# Nanobody substitutions against a bacterial DinB family protein

The target is a bacterial DinB family protein: MNDRELFARFWQDEAPRFRRVLEALPEDQLDFRPHERSRSARELAWTIADVTSLLAKFLGTGEAHWELHAPPASLEGIVSAYERASQAVAQELAKADDGRWDGWTGRLLAQGELVWEAPFREMAWGYLFDLIHHRGQLSVYIRPMGGRVPAIYGPSGDFPTA

The starting nanobody, numbered sequentially along its chain: DVQLVESGGGLVQAGGSLRLSCAASGFTISSSSTYWGRQAPGKGREWVSGISPGTNNPAYASSVKGRFTISRDNAKNTLYLQMNNLKPEDTALYYCVKVDFPKGFFGDIEEVKHYWGQGTQVTVSS

Every structure and binding outcome here comes from prediction, and none has been measured.

## Tyr35→Leu

Is the Tyr35→Leu candidate a worse binder than the starting design, our reference?

Prediction: Yes, far worse. In the reference, this CDR1 tyrosine rests against target Leu114. With leucine, no reliable binding pose emerges, suggesting that a smaller greasy side chain cannot replace the ring and its hydroxyl. Tyr35 stays.

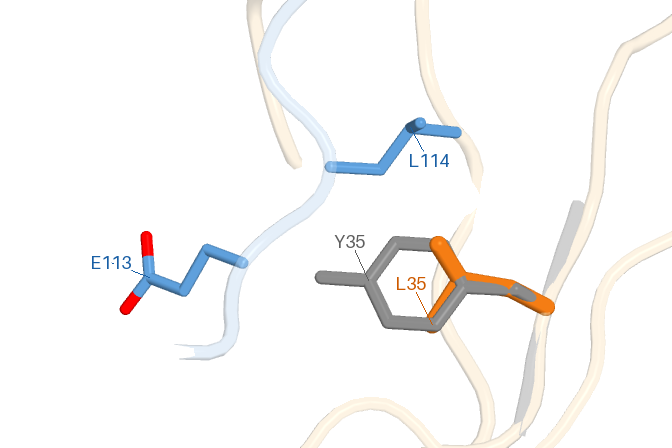
Tyr35→Leu beside target Glu113 and Leu114, with the old side chain gray, the new one orange and target residues blue. Here and below, any dashes link polar atoms that lie close in one sampled model; a bond that most other predictions lack is treated as absent in the text.

## Phe101→Gln and Gly104→Tyr

What happens to binding with Phe101→Gln and Gly104→Tyr in CDR3?

Prediction: It likely goes up. Gln101 gives up phenylalanine's packing along the target strand from Leu114 to Glu117, but Tyr104 lies against target Trp116, which glycine only grazed. The pose shifts, and binder Phe106 reaches target Val51, Leu54 and Trp66. This new hydrophobic packing may outweigh the loss. Both substitutions enter the reference.

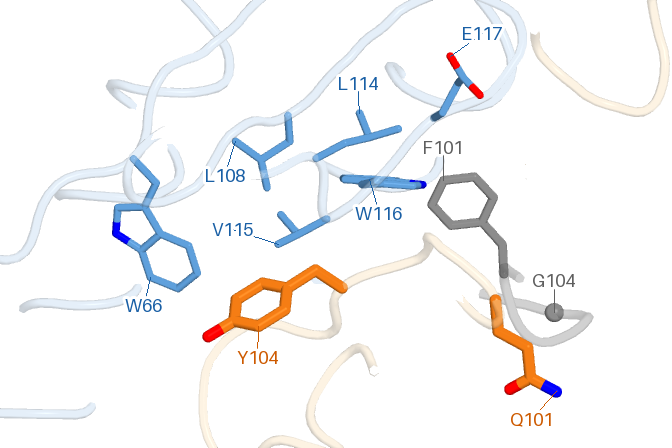
Phe101→Gln and Gly104→Tyr with target Trp66, Leu108 and Leu114 through Glu117.

## Phe106→Ile and Val112→Asn

A colleague thinks Phe106→Ile with Val112→Asn weakens binding. Is that so?

Prediction: Yes, greatly. In the reference CDR3, Phe106 nestles among hydrophobic target residues, including Val51, Trp66 and Tyr127, while Val112 touches target Val115. The candidate has no dependable pose. Either lost packing could be responsible, and neither substitution is kept.

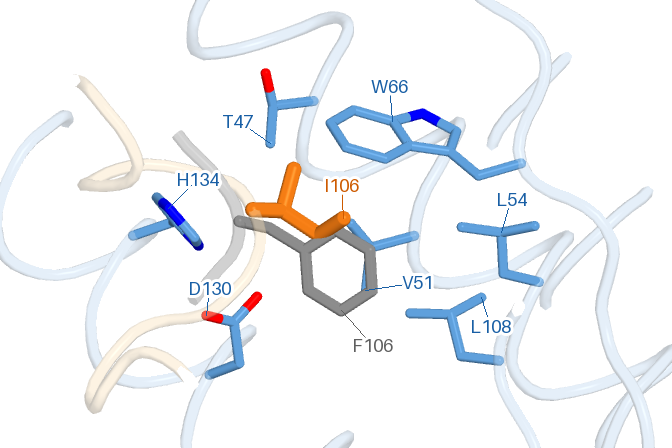
Phe106→Ile among target Val51, Leu54, Trp66, Leu108 and Asp130.

## Val99→Ile and His114→Phe

Do Val99→Ile and His114→Phe in CDR3 make a poorer binder?

Prediction: No, an equivalent one. Ile99 extends valine's contact with target Leu114 to Val115. Binder Phe114 still leans on target Glu113 but cannot make histidine's hydrogen bond to the Leu114 backbone. Gains and losses may cancel, and the reference stands.

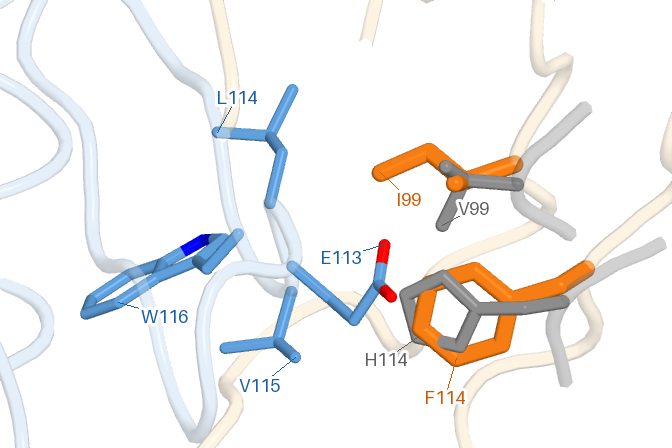
His114→Phe and Val99→Ile along target Glu113 through Trp116.

## Asp108→Glu

How does binding respond to Asp108→Glu in CDR3?

Prediction: It likely stays put. Neither acid holds a steady contact with the target, so lengthening the side chain while keeping its charge appears to offer little. Asp108 remains.

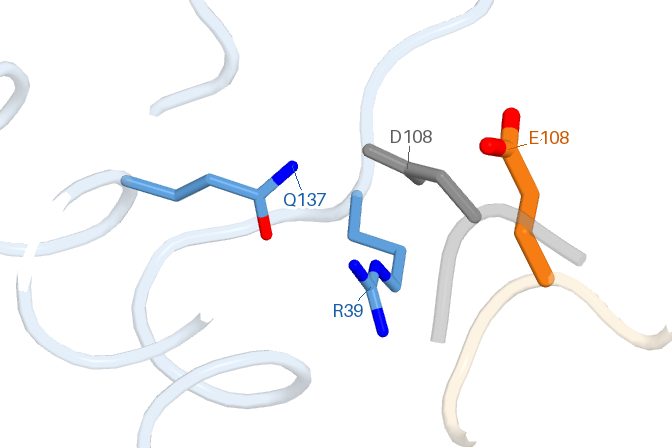
Asp108→Glu near target Arg39 and Gln137.

## Tyr104→Arg

Would you agree with a colleague that Tyr104→Arg binds more poorly?

Prediction: Yes, it binds worse. The CDR3 tyrosine packs against target Trp116, whereas arginine only brushes Trp116 and Glu122. This single substitution suggests that an aromatic ring suits that surface better than a flexible, charged chain. Tyr104 stays.

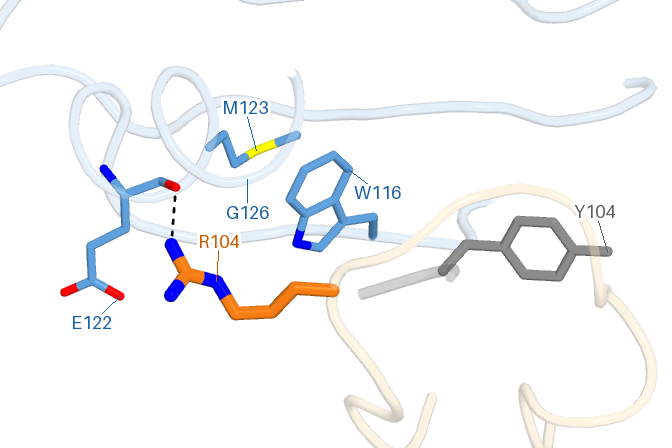
Tyr104→Arg near target Trp116, Glu122, Met123 and Gly126.

## Val99→Phe and Gly107→Gln

Is the candidate with Val99→Phe and Gly107→Gln in CDR3 worse than the reference?

Prediction: Yes, much worse. Phe99 adds target Val115 to the Leu114 contact, while Gln107 loses glycine's faint touch on target Arg39 and His134. The pose shifts, breaking binder Ser33's hydrogen bond to target Glu117 and drawing binder Phe106 off target Val51 and Leu54. Extra bulk at either position may displace the loop. Both are dropped.

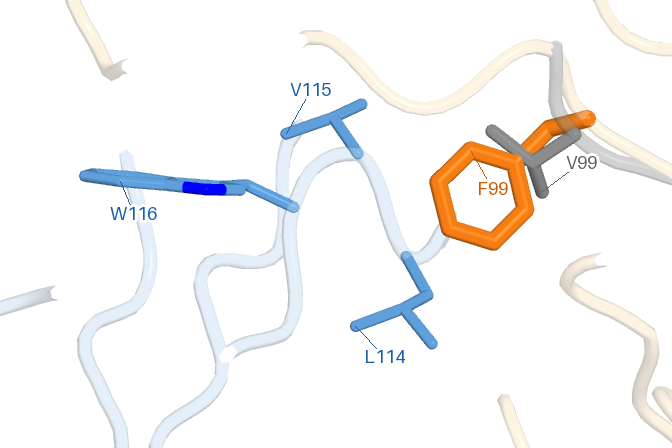
Val99→Phe beside target Leu114, Val115 and Trp116.

## Gly107→Val and His114→Asn

What becomes of binding with Gly107→Val and His114→Asn in CDR3?

Prediction: It likely falls sharply. No credible pose remains to show the reference's light Gly107 contacts or its His114 bond to the target backbone. Both candidates replacing Gly107 fare badly, hinting that the loop needs glycine's small size or flexibility, though each carries another substitution. The reference is unchanged.

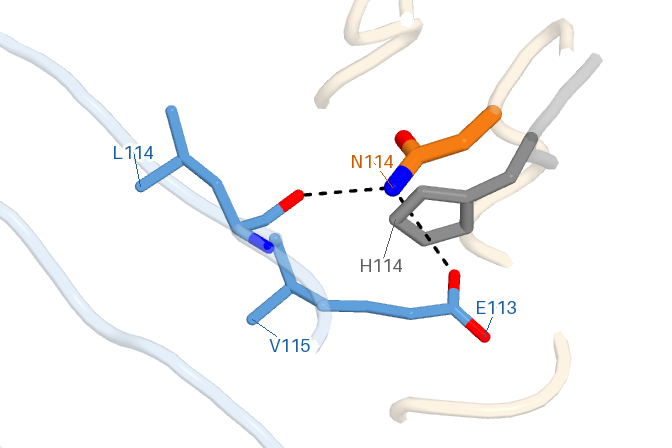
His114→Asn beside target Glu113, Leu114 and Val115.

## Pro102→Arg and Ile109→Tyr

Is a colleague right to expect weaker binding from Pro102→Arg and Ile109→Tyr in CDR3?

Prediction: No, binding is comparable. Proline's contacts with target Val115 and Trp116 disappear, as does isoleucine's with target Trp66, and neither replacement finds a steady partner. Binder Gln101 now meets target Trp116 and Glu117, perhaps compensating. Neither substitution is adopted.

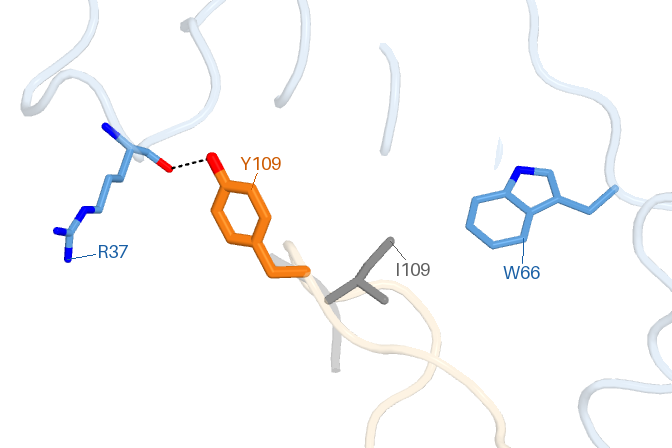
Ile109→Tyr near target Arg37 and Trp66.

## Ser52→Asn and Lys103→Glu

Do Ser52→Asn in CDR2 and Lys103→Glu in CDR3 weaken binding?

Prediction: Yes, they do. The pose moves, and position 52 trades contact with target Glu117 for contact with Thr105 and a hydrogen bond to Arg107. Position 103 has no stable partner before or after. The contacts do not explain the decline, although added negative charge may sit poorly near the target's acidic residues. Both are left behind.

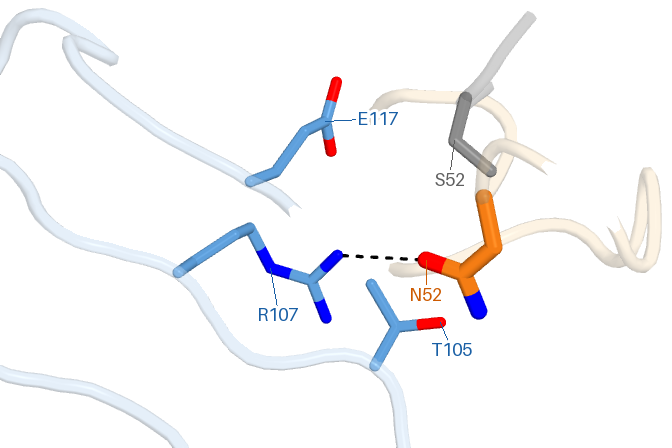
Ser52→Asn with target Thr105, Arg107 and Glu117.

## Phe105→Tyr and Phe106→Asn

Where does binding go with Phe105→Tyr and Phe106→Asn in CDR3?

Prediction: It likely stays level. Asn106 loses all of phenylalanine's broad hydrophobic packing, while Tyr105 keeps the contact with target Asp130 and adds Trp116. Binder Ser52 regains a hydrogen bond to target Thr105. These modest gains hardly explain the tie, but Phe106 is evidently replaceable in some settings. The reference holds.

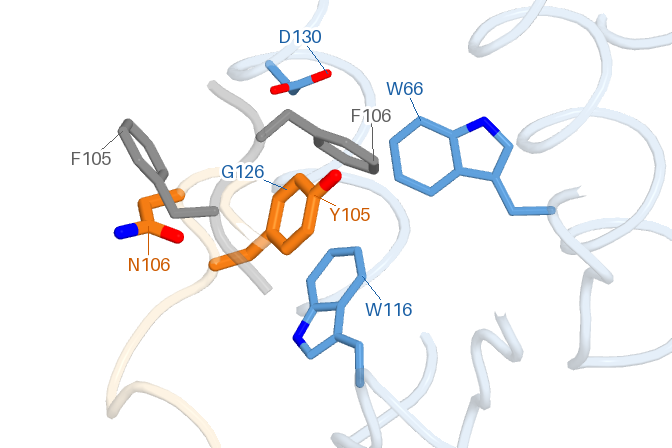
Phe106→Asn and Phe105→Tyr with target Trp66, Trp116, Gly126 and Asp130.

## Tyr104→Phe and Phe106→Lys

A colleague suspects that Tyr104→Phe with Phe106→Lys in CDR3 binds less well. What do you think?

Prediction: Your colleague is right, by a wide margin. Tyr104 lies on target Trp116 and Phe106 fills the adjoining hydrophobic patch, but the candidate finds no convincing pose. Lysine's charge in that patch is a plausible cause, though the missing tyrosine hydroxyl may matter too. Neither is retained.

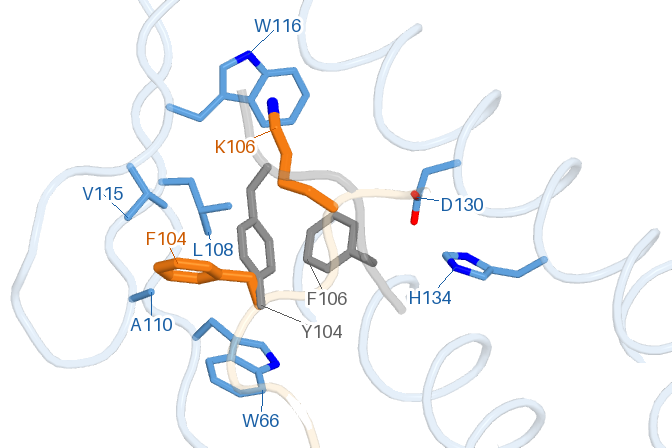
Phe106→Lys and Tyr104→Phe with target Trp66, Leu108, Trp116 and Asp130.

## Ser33→Arg

Is the Ser33→Arg candidate worse at binding than the reference?

Prediction: No, it is better. The CDR1 serine hydrogen-bonds to target Glu117. Arginine forms a salt bridge with that acid and lays its long chain against target Leu114, a pairing of charge and packing that likely explains the gain. Binder Tyr35 and framework Tyr95 also gain hydrogen bonds to target Glu113. Arg33 joins the reference.

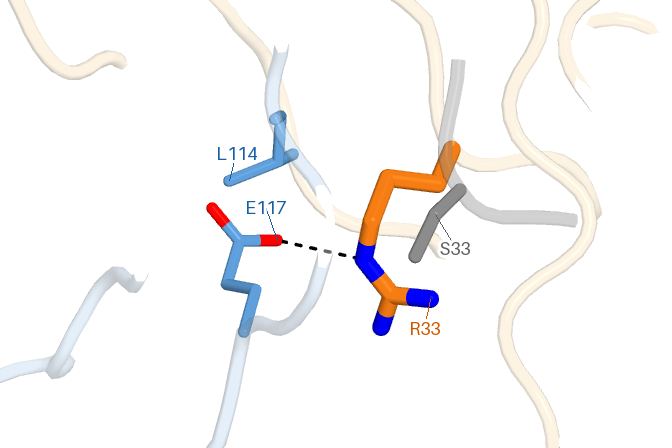
Ser33→Arg with target Leu114 and Glu117.

## Phe106→Trp and Ile109→Tyr

What do Phe106→Trp and Ile109→Tyr in CDR3 do to binding?

Prediction: It likely drops steeply. Position 106 moves from target Asp130 to Trp116, Gly126 and Tyr127, while position 109 leaves target Trp66 and only skims Val115. Binder Tyr35, Tyr95 and Trp116 all lose hydrogen bonds to target Glu113, so the larger rings may unseat a distant part of the interface. Both are discarded.

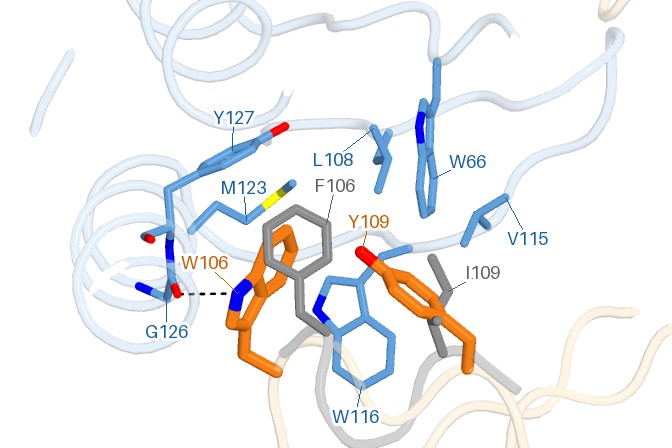
Phe106→Trp and Ile109→Tyr with target Trp66, Val115, Trp116, Gly126 and Tyr127.

## Gln101→Ile and Phe106→Pro

Does a colleague's view that Gln101→Ile with Phe106→Pro in CDR3 weakens binding hold up?

Prediction: No, the candidate binds more strongly. Ile101 gives up glutamine's hydrogen bond to the target Glu117 backbone but packs along Leu114, Val115 and Trp116. Position 106 leaves target Asp130 for Leu108, Val115 and Trp116. Binder Phe105 reaches target Val51 and Trp66, and binder Lys103 makes a backbone hydrogen bond to target Trp116. Proline may reshape the loop favorably, though the credit cannot be divided. Both are carried forward.

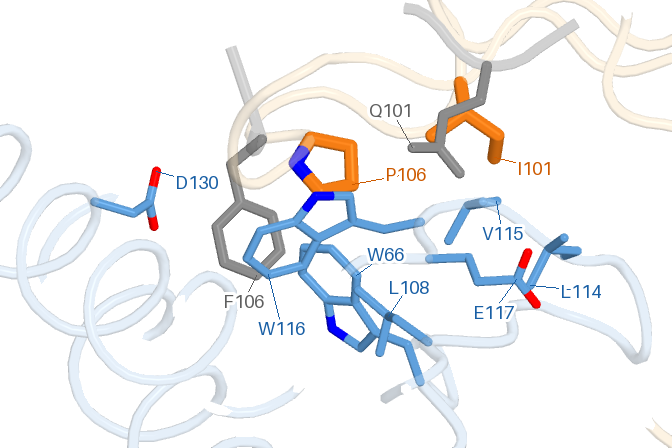
Phe106→Pro and Gln101→Ile with target Trp66, Leu108, Leu114 through Glu117, and Asp130.

## What this target wants

The best design carries Ser33→Arg, Phe101→Ile, Gly104→Tyr and Phe106→Pro. It is predicted to bind far better than the starting nanobody, with moderate confidence in the modelled interface.

Its sequence: DVQLVESGGGLVQAGGSLRLSCAASGFTISSSRTYWGRQAPGKGREWVSGISPGTNNPAYASSVKGRFTISRDNAKNTLYLQMNNLKPEDTALYYCVKVDIPKYFPGDIEEVKHYWGQGTQVTVSS

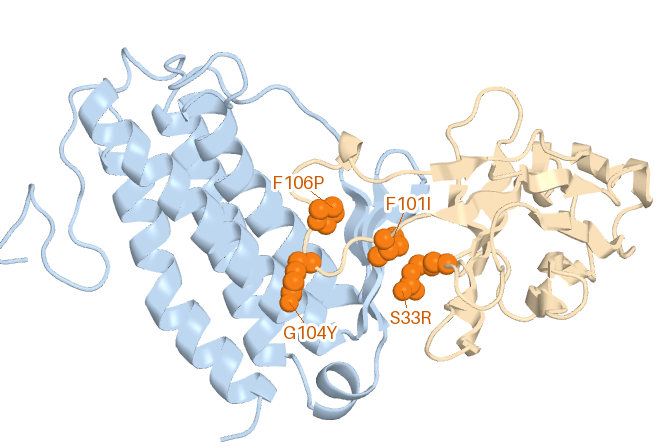
The whole final complex, with the target pale blue, the binder pale orange and side chains that differ from the start as orange spheres.

The predictions favor a binder that grips the target strand from Glu113 to Glu117, meeting its acids with positive or hydrogen-bonding side chains. Binder Arg33 pairs with Glu117, while Arg45, Tyr35 and Tyr95 engage Glu113. Tyr35 and His114 also bond to the strand's backbone, and framework Trp47 rests on target Arg107 and Leu109.

They also favor hydrophobic CDR3 residues that fit together. Binder Ile101 and Pro106 cover the middle of the strand, while the Phe105 ring spans target Val51, Trp66, Leu108, Trp116, Tyr127 and Asp130. Tyrosine is preferred to arginine at binder position 104, although it is not among the final design's main contacts.

The predictions argue against leucine at binder position 35. Less certainly, because these come from paired substitutions, they disfavor replacing Gly107, putting phenylalanine at 99, or putting isoleucine, lysine or tryptophan at 106.